# Designing an antibody against a DUF4351 protein

The target chain ends in a leucine that sits just past its final helix, among hydrophobic and charged neighbors. This target is a DUF4351 domain-containing protein from *Halarsenatibacter silvermanii*, or possibly one domain of it, and the binder is an antibody Fv. All structures and binding outcomes here are computational estimates, and none has been measured.

Target sequence: MDFEEKLAELGLDEEMDAGVLQTRRRGALDVIKLLLDRRFSEEENKKAEKLLADCSYAELLFVVDRISEIKTLDDLKQLL

Starting design: VH: QVQLQESGPGLVKPSETLSLTCTVSGYSHGPKIYWNWIRQPFGKGLEWMGYISRDGSTNFNPSLKNRVTISRDTSKNQFSLKLSSVTAADTAVYYCARLRLAHGMDYWGQGTTVTVSS VL: DIQMTQSPSSLSASVGDRVTITCRASQDISDFLNWYQQKPGKAPKLLIYYADDLKSGVPSRFSGSGSGTDYTFTISSLQPEDIATYFCQQYGGGTVTFGGGTKLEIK

Modelled complex:
Amino acid sequence: MDFEEKLAELGLDEEMDAGVLQTRRRGALDVIKLLLDRRFSEEENKKAEKLLADCSYAELLFVVDRISEIKTLDDLKQLL
Amino acid sequence: QVQLQESGPGLVKPSETLSLTCTVSGYSHGPKIYWNWIRQPFGKGLEWMGYISRDGSTNFNPSLKNRVTISRDTSKNQFSLKLSSVTAADTAVYYCARLRLAHGMDYWGQGTTVTVSS
Amino acid sequence: DIQMTQSPSSLSASVGDRVTITCRASQDISDFLNWYQQKPGKAPKLLIYYADDLKSGVPSRFSGSGSGTDYTFTISSLQPEDIATYFCQQYGGGTVTFGGGTKLEIK
Repeated sequence: MDFEEKLAELGLDEEMDAGVLQTRRRGALDVIKLLLDRRFSEEENKKAEKLLADCSYAELLFVVDRISEIKTLDDLKQLL
Repeated sequence: QVQLQESGPGLVKPSETLSLTCTVSGYSHGPKIYWNWIRQPFGKGLEWMGYISRDGSTNFNPSLKNRVTISRDTSKNQFSLKLSSVTAADTAVYYCARLRLAHGMDYWGQGTTVTVSS
Repeated sequence: DIQMTQSPSSLSASVGDRVTITCRASQDISDFLNWYQQKPGKAPKLLIYYADDLKSGVPSRFSGSGSGTDYTFTISSLQPEDIATYFCQQYGGGTVTFGGGTKLEIK
């Protein structure tokens, strides 16, 4: 499933209030960080944090959808 | 395989608007894709002009002030550049390029020369 | 905005030499730094991305290193076909900046 198809499936191809997006983005990012913290080395986590910081809510949900497949930093980079 | 191709007029009169289109063929994977315009005056370095991302957000080179507009037509797999109020200093080769967040600018168009002259 | 200082601006070396080019960013760009080769009349070609990852099909004599603000591009053994201009490019601050370029010539 490509990115645009995932957006439509989640109902994110429509406009949403900016404040709601920021709150939901923060929550998605926190969950991803929690799950990857146990899989990645400290160095990998620092790099992953920088990659994820540039991601929107929709982009983070794309990562969440595939979280079980991300074992290393290279797996995350391959998605992005 | 992805291919990018610039198209548009090669000659533009001063004070008019430069308008170019990049046609994208091939599928681009991943959410973090940025569609860029870059220019290069003959014998000089590369100047980034701006991008439009896969999610529709834009960002522009501050040194070009508010002269630059970048837009997308997803139905035609195209993105476009408009540069207003051109002068001879805007004479350059113009490139479009795909940037992926973790993979760099891996595909470029061949470039198209735009000359600003009376 | 983020400034990129690329040095040297030109370089002359012999076949077989180790060549080093540096880029310094005005602030931490978190490894969002790419290296390109450009030959006359051609579009730039990506060699190294994300500071140190080698693009598929690029010869292993090319490499990148560095972190934070200081990044280095190396050709371990210069070949005649490596005559080109090389550019670094950052995208770590939300905008894109190219280094000024390094024109590489063979003695």

Numbering is sequential along each chain. Residues marked heavy or light belong to the antibody, and all others to the target. Each trial changes the baseline, the best design so far, and is compared with it.

## Trial 1

What happens on changing heavy Pro31 to Phe, in CDR-H1? Predicted binding is stronger, and this becomes the baseline.

The proline packs against target Phe3, Glu59, Phe62 and Leu80. Phenylalanine trades Phe3 for Leu79 and forms a backbone hydrogen bond with that leucine. A larger hydrophobic side chain probably suits this patch, and replacing proline also frees a backbone NH. Elsewhere, light Tyr50 gains a hydrogen bond to the Lys47 backbone, while heavy Arg54 loses its salt bridge to Glu4.

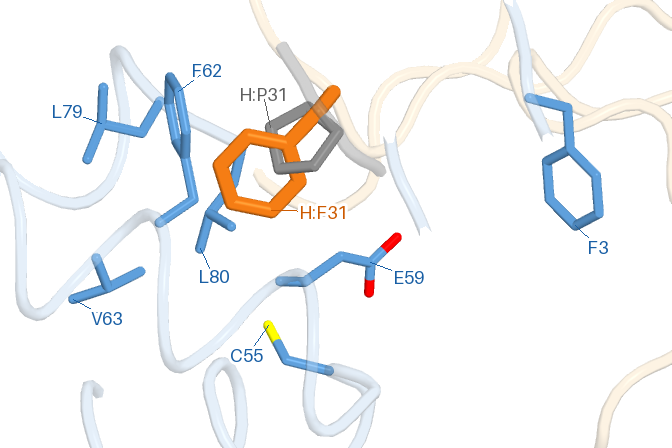
Heavy Pro31 (old, gray) to Phe (new, orange), with target residues including Phe62, Leu79 and Leu80 in blue. Throughout, dashed lines are the polar contacts of just the one model drawn; only those that persist from model to model count as bonds in the text.

## Trial 2

How does the design fare with heavy Leu101 to Gln in CDR-H3 and light Ser30 to Trp in CDR-L1? It is a poorer predicted binder.

Heavy Leu101 rests against Leu51 and Asp54 and makes a backbone hydrogen bond with Leu80, whereas glutamine only grazes Leu51. Asp54 also loses its salt bridge to heavy Lys32 and its hydrogen bond to heavy Tyr34. The tryptophan packs against Lys50, which serine only brushes. Lost hydrophobic packing is a plausible cause, though either change could contribute.

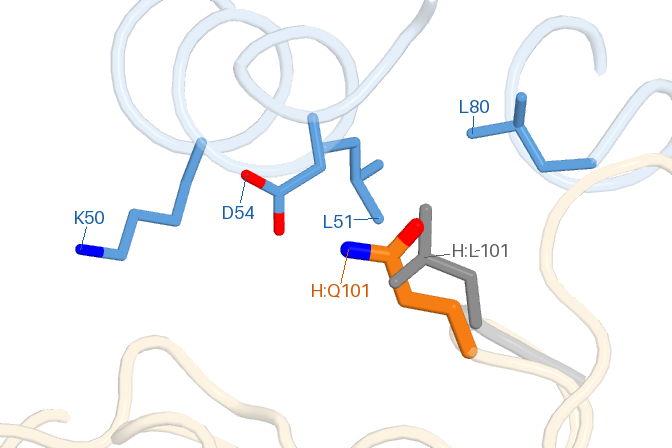
Heavy Leu101 to Gln, with target Lys50, Leu51, Asp54 and Leu80.

## Trial 3

What about heavy Leu101 to Pro, together with light Asp31 to Met in CDR-L1? The pair is predicted to be severely damaging.

No reliable pose emerges, so the new contacts are unknown. Proline lacks the leucine's reach toward Leu51 and constrains the loop, while methionine cannot reproduce the aspartate's salt bridge to Lys50. Either might matter.

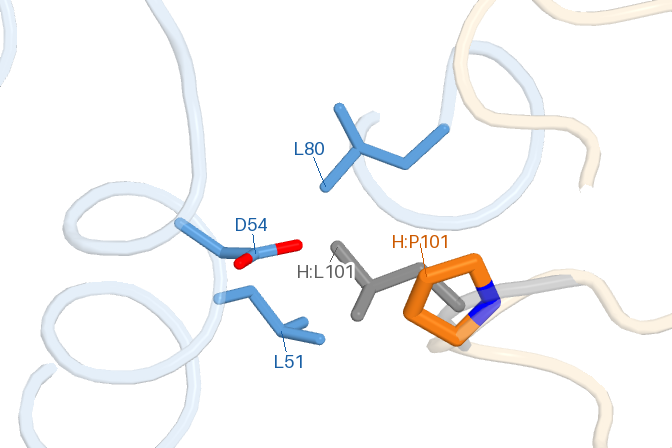
Heavy Leu101 to Pro, with target Leu51, Asp54 and Leu80.

## Trial 4

What follows from heavy Tyr34 to His in CDR-H1 and heavy His103 to Glu in CDR-H3? Predicted binding is much weaker.

The original residues hydrogen-bond to Asp54 and the Lys77 backbone, respectively, and neither replacement keeps a stable contact. The shorter histidine may fall short of Asp54, and glutamate finds no salt bridge despite the nearby lysine. Heavy Phe31 and heavy Leu101 also lose their backbone hydrogen bonds to the target's tail, although heavy Lys32 gains one.

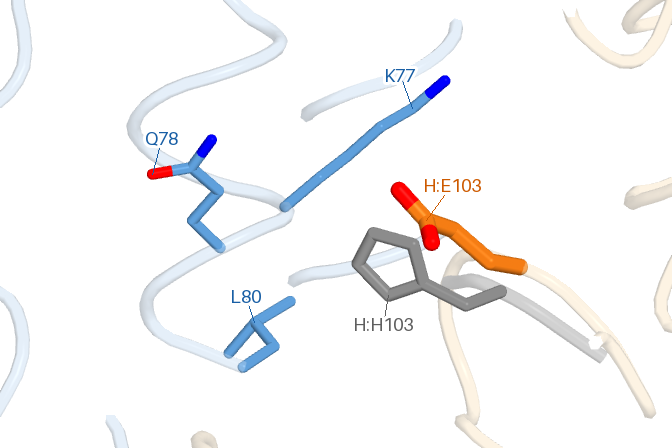
Heavy His103 to Glu, with target Lys77, Gln78 and Leu80.

## Trial 5

What is the effect of heavy His103 to Leu with light Ser30 to Gly? The result is a better predicted binder, and both changes enter the baseline.

Leucine gives up the hydrogen bond to the Lys77 backbone and packs against Lys77 and Gln78, whose side chains offer nonpolar carbon beneath their polar tips. The glycine, like the serine, only skims Lys50. Backbone bonding shifts too: heavy Phe31 and heavy Lys32 now pair with Leu80, and heavy Leu101 lets go of it. The leucine's packing is an appealing explanation, but its share cannot be separated from the glycine's.

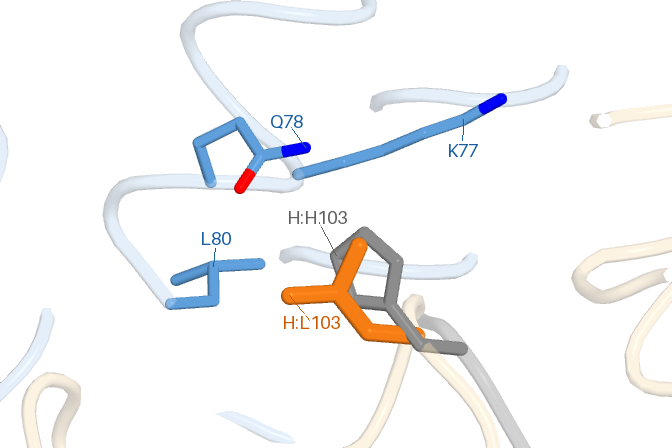
Heavy His103 to Leu, with target Lys77, Gln78 and Leu80.

## Trial 6

How do heavy Gly30 to His, in CDR-H1, and heavy Leu103 to Phe affect the design? They make predicted binding far weaker.

Glycine lies lightly against Leu79 and Leu80; histidine packs against Leu80 and hydrogen-bonds to the Gln78 backbone. Phenylalanine keeps the leucine's partners, Lys77 and Gln78. These contacts do not explain the drop. However, heavy Ala102 and light Tyr50 both leave Leu51, suggesting that the added bulk displaces neighboring loops.

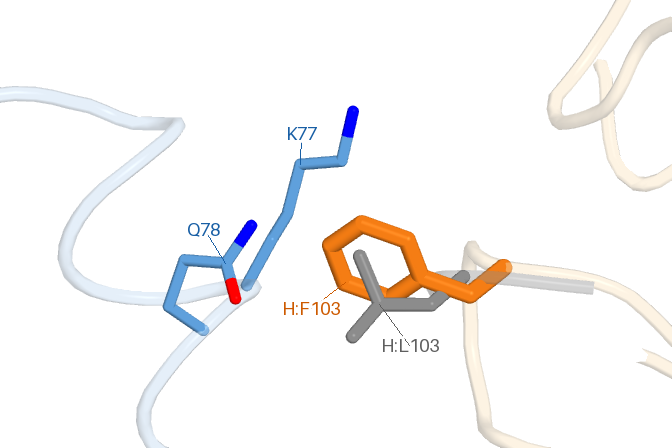
Heavy Leu103 to Phe, with target Lys77 and Gln78.

## Trial 7

What comes of heavy Phe31 to Ser, combined with heavy Ala102 to Asp in CDR-H3? This is a much poorer predicted binder.

The complex cannot be modelled with confidence. Serine is probably too small and polar to replace a ring that, in this baseline, touches Phe3, Glu59, Phe62, Leu79 and Leu80. Aspartate puts a charge where alanine packs against Leu51 and Lys77. Both changes could spoil hydrophobic contact.

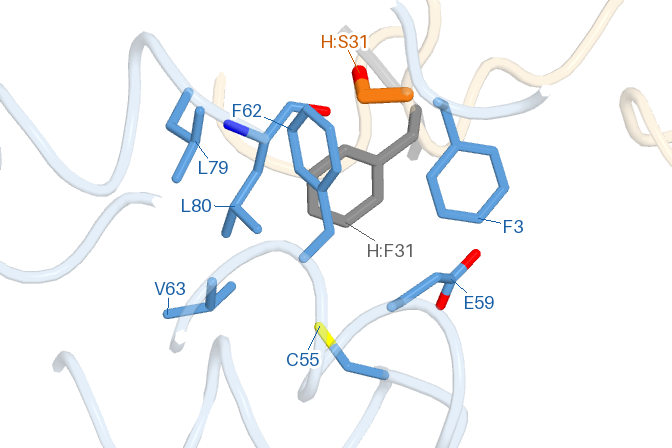
Heavy Phe31 to Ser, laid onto the earlier design's pose, with target residues including Phe3, Phe62, Leu79 and Leu80.

## Trial 8

What if heavy Ala102 to Gly is paired with light Tyr50 to Asp, in CDR-L2? Predicted binding is weaker.

Without the alanine's methyl group, glycine hardly reaches Leu51 and Lys77. The tyrosine packs against Lys47, Leu51 and Lys77 and hydrogen-bonds to the Lys47 backbone; aspartate replaces all this with a salt bridge to Lys77. That charge pair apparently cannot repay the combined loss of packing.

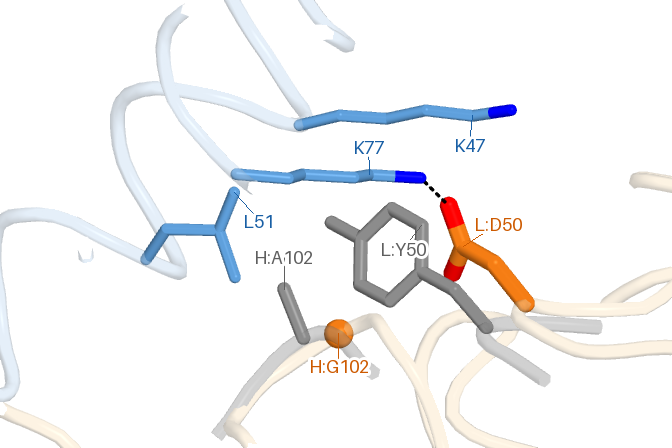
Light Tyr50 to Asp and heavy Ala102 to Gly, with target Lys47, Leu51 and Lys77.

## Trial 9

And heavy Ala102 to Gly with light Phe32 to Trp, in CDR-L1? This combination is predicted to be highly damaging.

Glycine again loosens contact with Leu51 and Lys77. Tryptophan meets Lys50 and Leu51 as phenylalanine does, but light Tyr50 loses Leu51, perhaps crowded by the larger ring. Since trial 8 shares the glycine and loses less, the accompanying change evidently matters too.

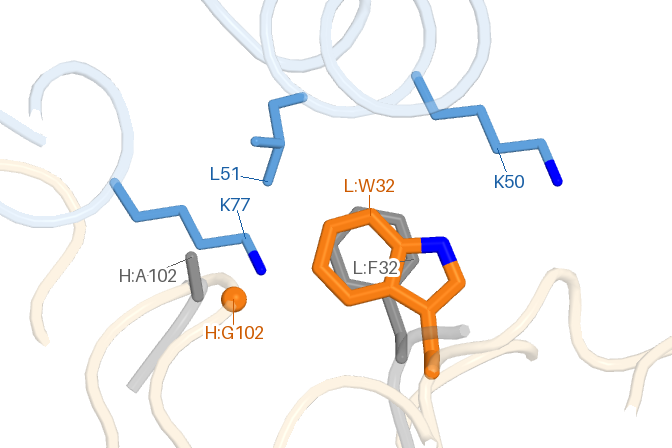
Light Phe32 to Trp and heavy Ala102 to Gly, with target Lys50, Leu51 and Lys77.

## Trial 10

Where do heavy Leu101 to Glu and light Phe32 to Val lead? Predicted binding becomes much weaker.

Glutamate loses the leucine's packing against Leu51 and Asp54 and brings a negative charge close to that aspartate, which also loses its hydrogen bond to heavy Tyr34. Valine, shorter than phenylalanine, holds no lasting contact with Lys50 or Leu51. Repulsion and lost packing probably both contribute.

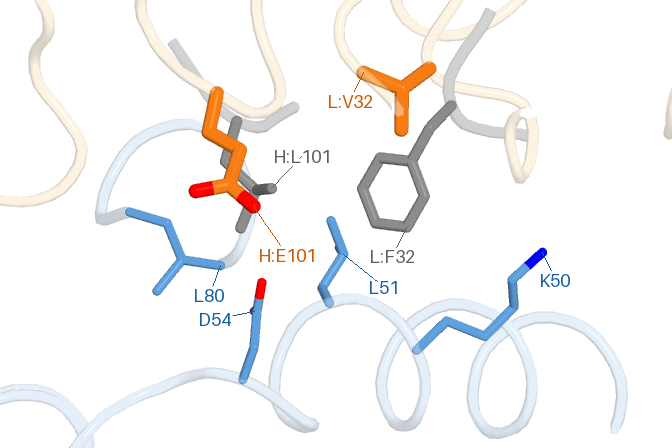
Heavy Leu101 to Glu and light Phe32 to Val, with target Lys50, Leu51, Asp54 and Leu80.

## Trial 11

What results from light Asp31 to Trp, along with light Asp53 to Ser in CDR-L2? The pair is predicted to be advantageous and joins the baseline.

In the outgoing baseline, these aspartates form salt bridges with Lys47 and Lys77, respectively. Tryptophan instead lies against Lys46, Lys47 and Lys50, while serine hydrogen-bonds to Lys77. Light Tyr49, in the framework, gains a hydrogen bond to Asp74, though light Asp52 comes near the like-charged Glu43. Exposed salt bridges compete with water, so a ring covering the lysines' carbon chains may be worth more, but neither change is tested alone.

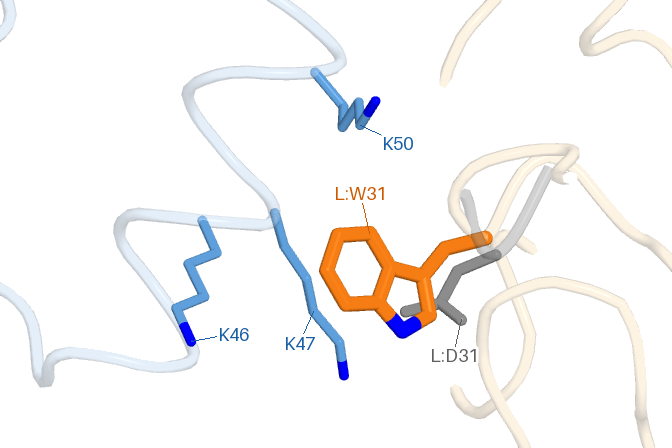
Light Asp31 to Trp, with target Lys46, Lys47 and Lys50.

## Trial 12

How does the design respond to heavy Gly30 to Glu and heavy Ala102 to Leu? It becomes a far poorer predicted binder.

There is no trustworthy pose to inspect. Glutamate adds bulk and charge beside Leu79 and Leu80, and leucine may overfill the alanine's space against Leu51 and Lys77. Crowding at heavy position 30 would also fit trial 6.

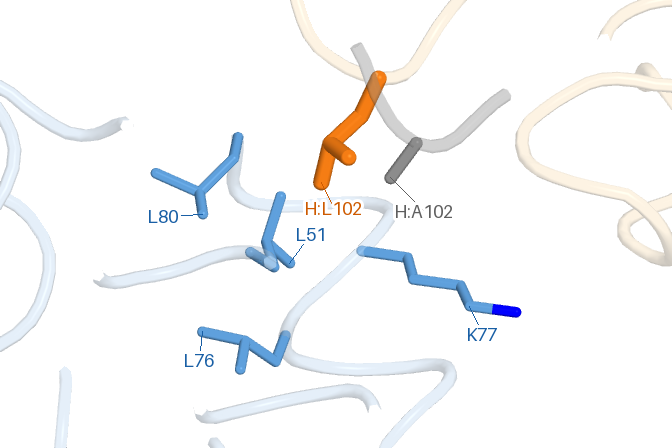
Heavy Ala102 to Leu, with target Leu51, Leu76, Lys77 and Leu80.

## Trial 13

What does heavy Lys32 to His, in CDR-H1, do by itself? Predicted binding is weaker.

Lysine forms salt bridges with Asp54 and Glu59. Histidine retains the hydrogen bonds to the Asp54 and Leu80 backbones, hydrogen-bonds to Glu59 and touches Cys55, but the salt bridges disappear. So do its packing against Leu80 and the bond from heavy Tyr34 to Asp54. This acidic spot seems to prefer a long, positively charged side chain to a mostly neutral ring.

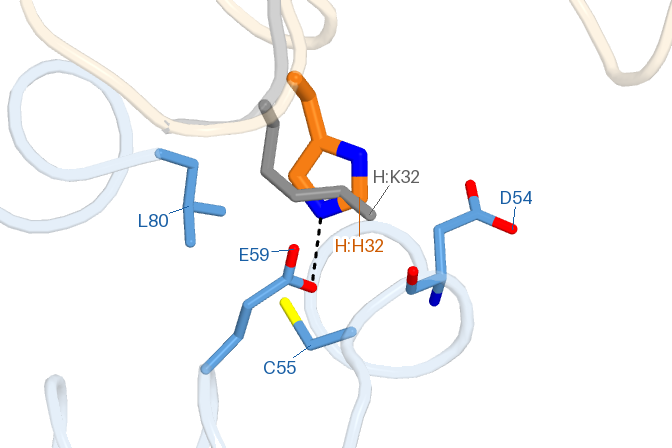
Heavy Lys32 to His, with target Asp54, Cys55, Glu59 and Leu80.

## Trial 14

What happens with light Tyr50 to Phe? The change is predicted to be tolerated, with no clear gain, so the baseline keeps tyrosine.

Removing the hydroxyl costs the hydrogen bond to the Lys47 backbone, while the ring still packs against Lys47, Leu51 and Lys77. The ring therefore appears to do most of the work.

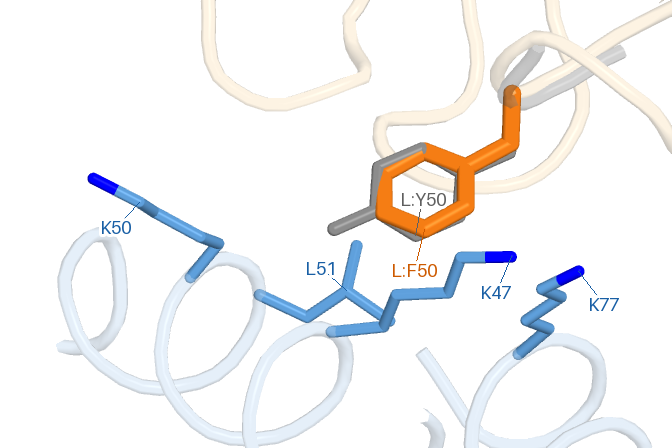
Light Tyr50 to Phe, with target Lys47, Lys50, Leu51 and Lys77.

## Trial 15

How about heavy Leu101 to Val with light Ser53 to Trp? Together they leave predicted binding far weaker.

The model settles on no dependable pose. Valine is hydrophobic but may be too short to replace leucine against Leu51 and Asp54. Tryptophan could be too large where serine hydrogen-bonds to Lys77. The cause remains unresolved.

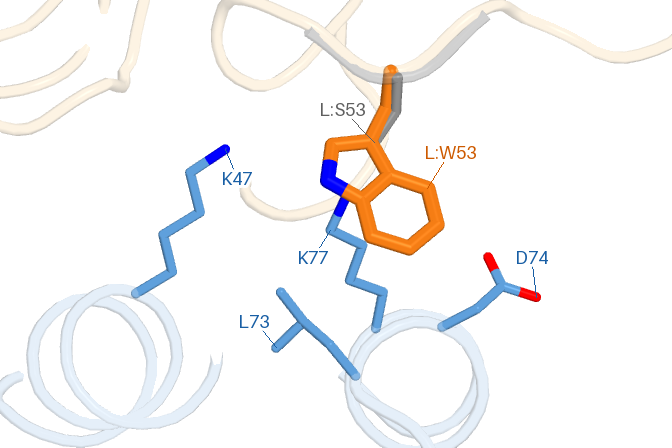
Light Ser53 to Trp, with target Lys47, Leu73, Asp74 and Lys77.

## Trial 16

What do heavy Leu103 to Pro and light Phe32 to Ile yield? The outcome is a much poorer predicted binder.

Again the pose is too uncertain to read. Proline may distort CDR-H3 where leucine meets Lys77 and Gln78, and branched isoleucine may not reproduce the flat ring's fit against Lys50 and Leu51.

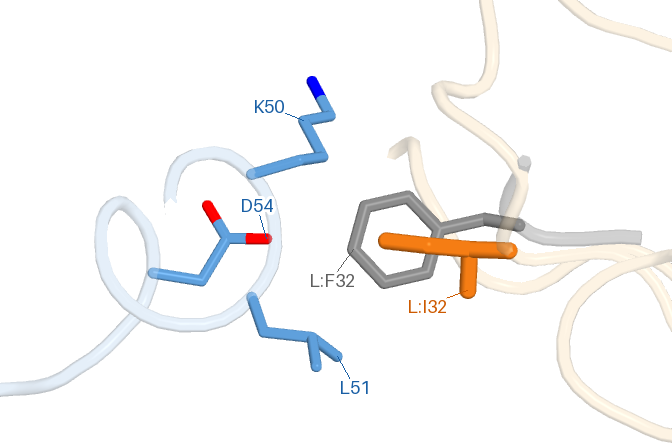
Light Phe32 to Ile, with target Lys50, Leu51 and Asp54.

## Trial 17

What is the effect of light Trp31 to Tyr? Predicted binding is about the same, and tryptophan stays.

The smaller ring loses Lys46 but still lies against Lys47 and Lys50, suggesting that reaching Lys46 adds little.

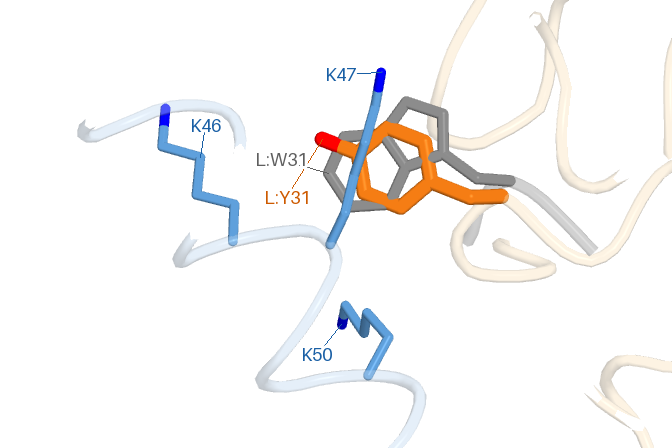
Light Trp31 to Tyr, with target Lys46, Lys47 and Lys50.

## Trial 18

And light Trp31 to Phe? This is predicted to be tolerated, without displacing the baseline.

Phenylalanine likewise keeps Lys47 and Lys50 and gives up Lys46. Since it has no polar group, packing rather than side-chain hydrogen bonding seems to be what these aromatic residues supply.

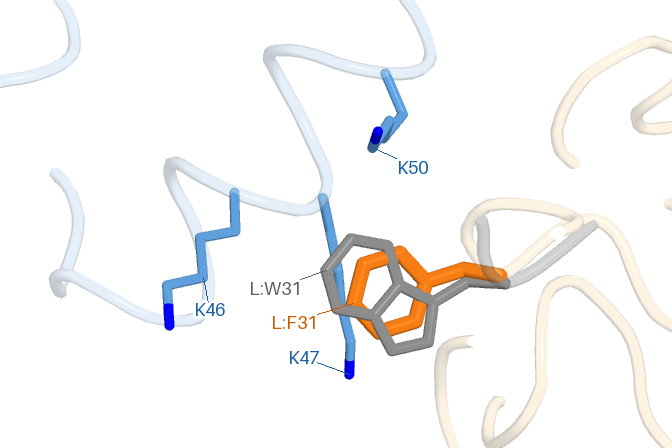
Light Trp31 to Phe, with target Lys46, Lys47 and Lys50.

## What the predictions favor

The best design comes from trial 11 and carries heavy Pro31 to Phe, heavy His103 to Leu, light Ser30 to Gly, light Asp31 to Trp and light Asp53 to Ser. Its predicted binding is much stronger than the starting design's, and its interface is modelled with confidence.

Final design: VH: QVQLQESGPGLVKPSETLSLTCTVSGYSHGFKIYWNWIRQPFGKGLEWMGYISRDGSTNFNPSLKNRVTISRDTSKNQFSLKLSSVTAADTAVYYCARLRLALGMDYWGQGTTVTVSS VL: DIQMTQSPSSLSASVGDRVTITCRASQDIGWFLNWYQQKPGKAPKLLIYYADSLKSGVPSRFSGSGSGTDYTFTISSLQPEDIATYFCQQYGGGTVTFGGGTKLEIK

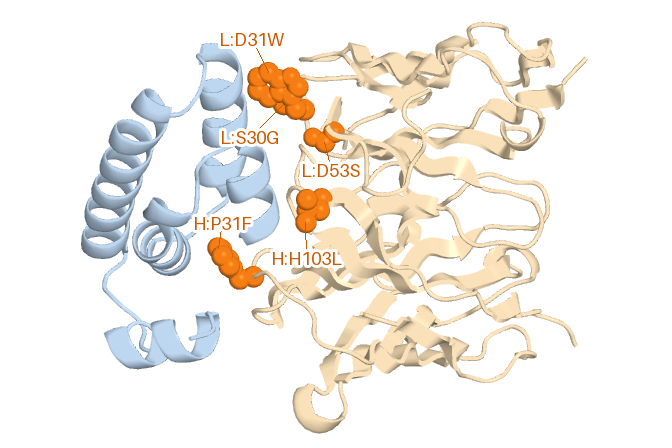
The whole final complex, with the target pale blue, the binder pale orange and side chains that differ from the start as orange spheres.

Single changes give the firmest guidance. The predictions favor phenylalanine at heavy 31, against Phe62, Leu79 and Leu80, and lysine at heavy 32, pairing with Asp54 and Glu59. Aromatic rings at light 31 and light 50 cover the lysine-rich surface, with some freedom in which ring is used.

Paired changes suggest the rest. Around Leu51, the predictions favor leucine at heavy 101, alanine at heavy 102 and phenylalanine at light 32. They also favor leucine at heavy 103 against Lys77 and Gln78, tyrosine at heavy 34 to hydrogen-bond with Asp54, glycine at heavy 30 and a small polar residue at light 53.

The things to avoid appear to be proline or acidic residues at the tip of CDR-H3, extra bulk at the small positions, and trading ring packing for an exposed salt bridge. In these models, the target prefers closely fitted nonpolar side chains, even over its lysines, and a positive charge placed between Asp54 and Glu59.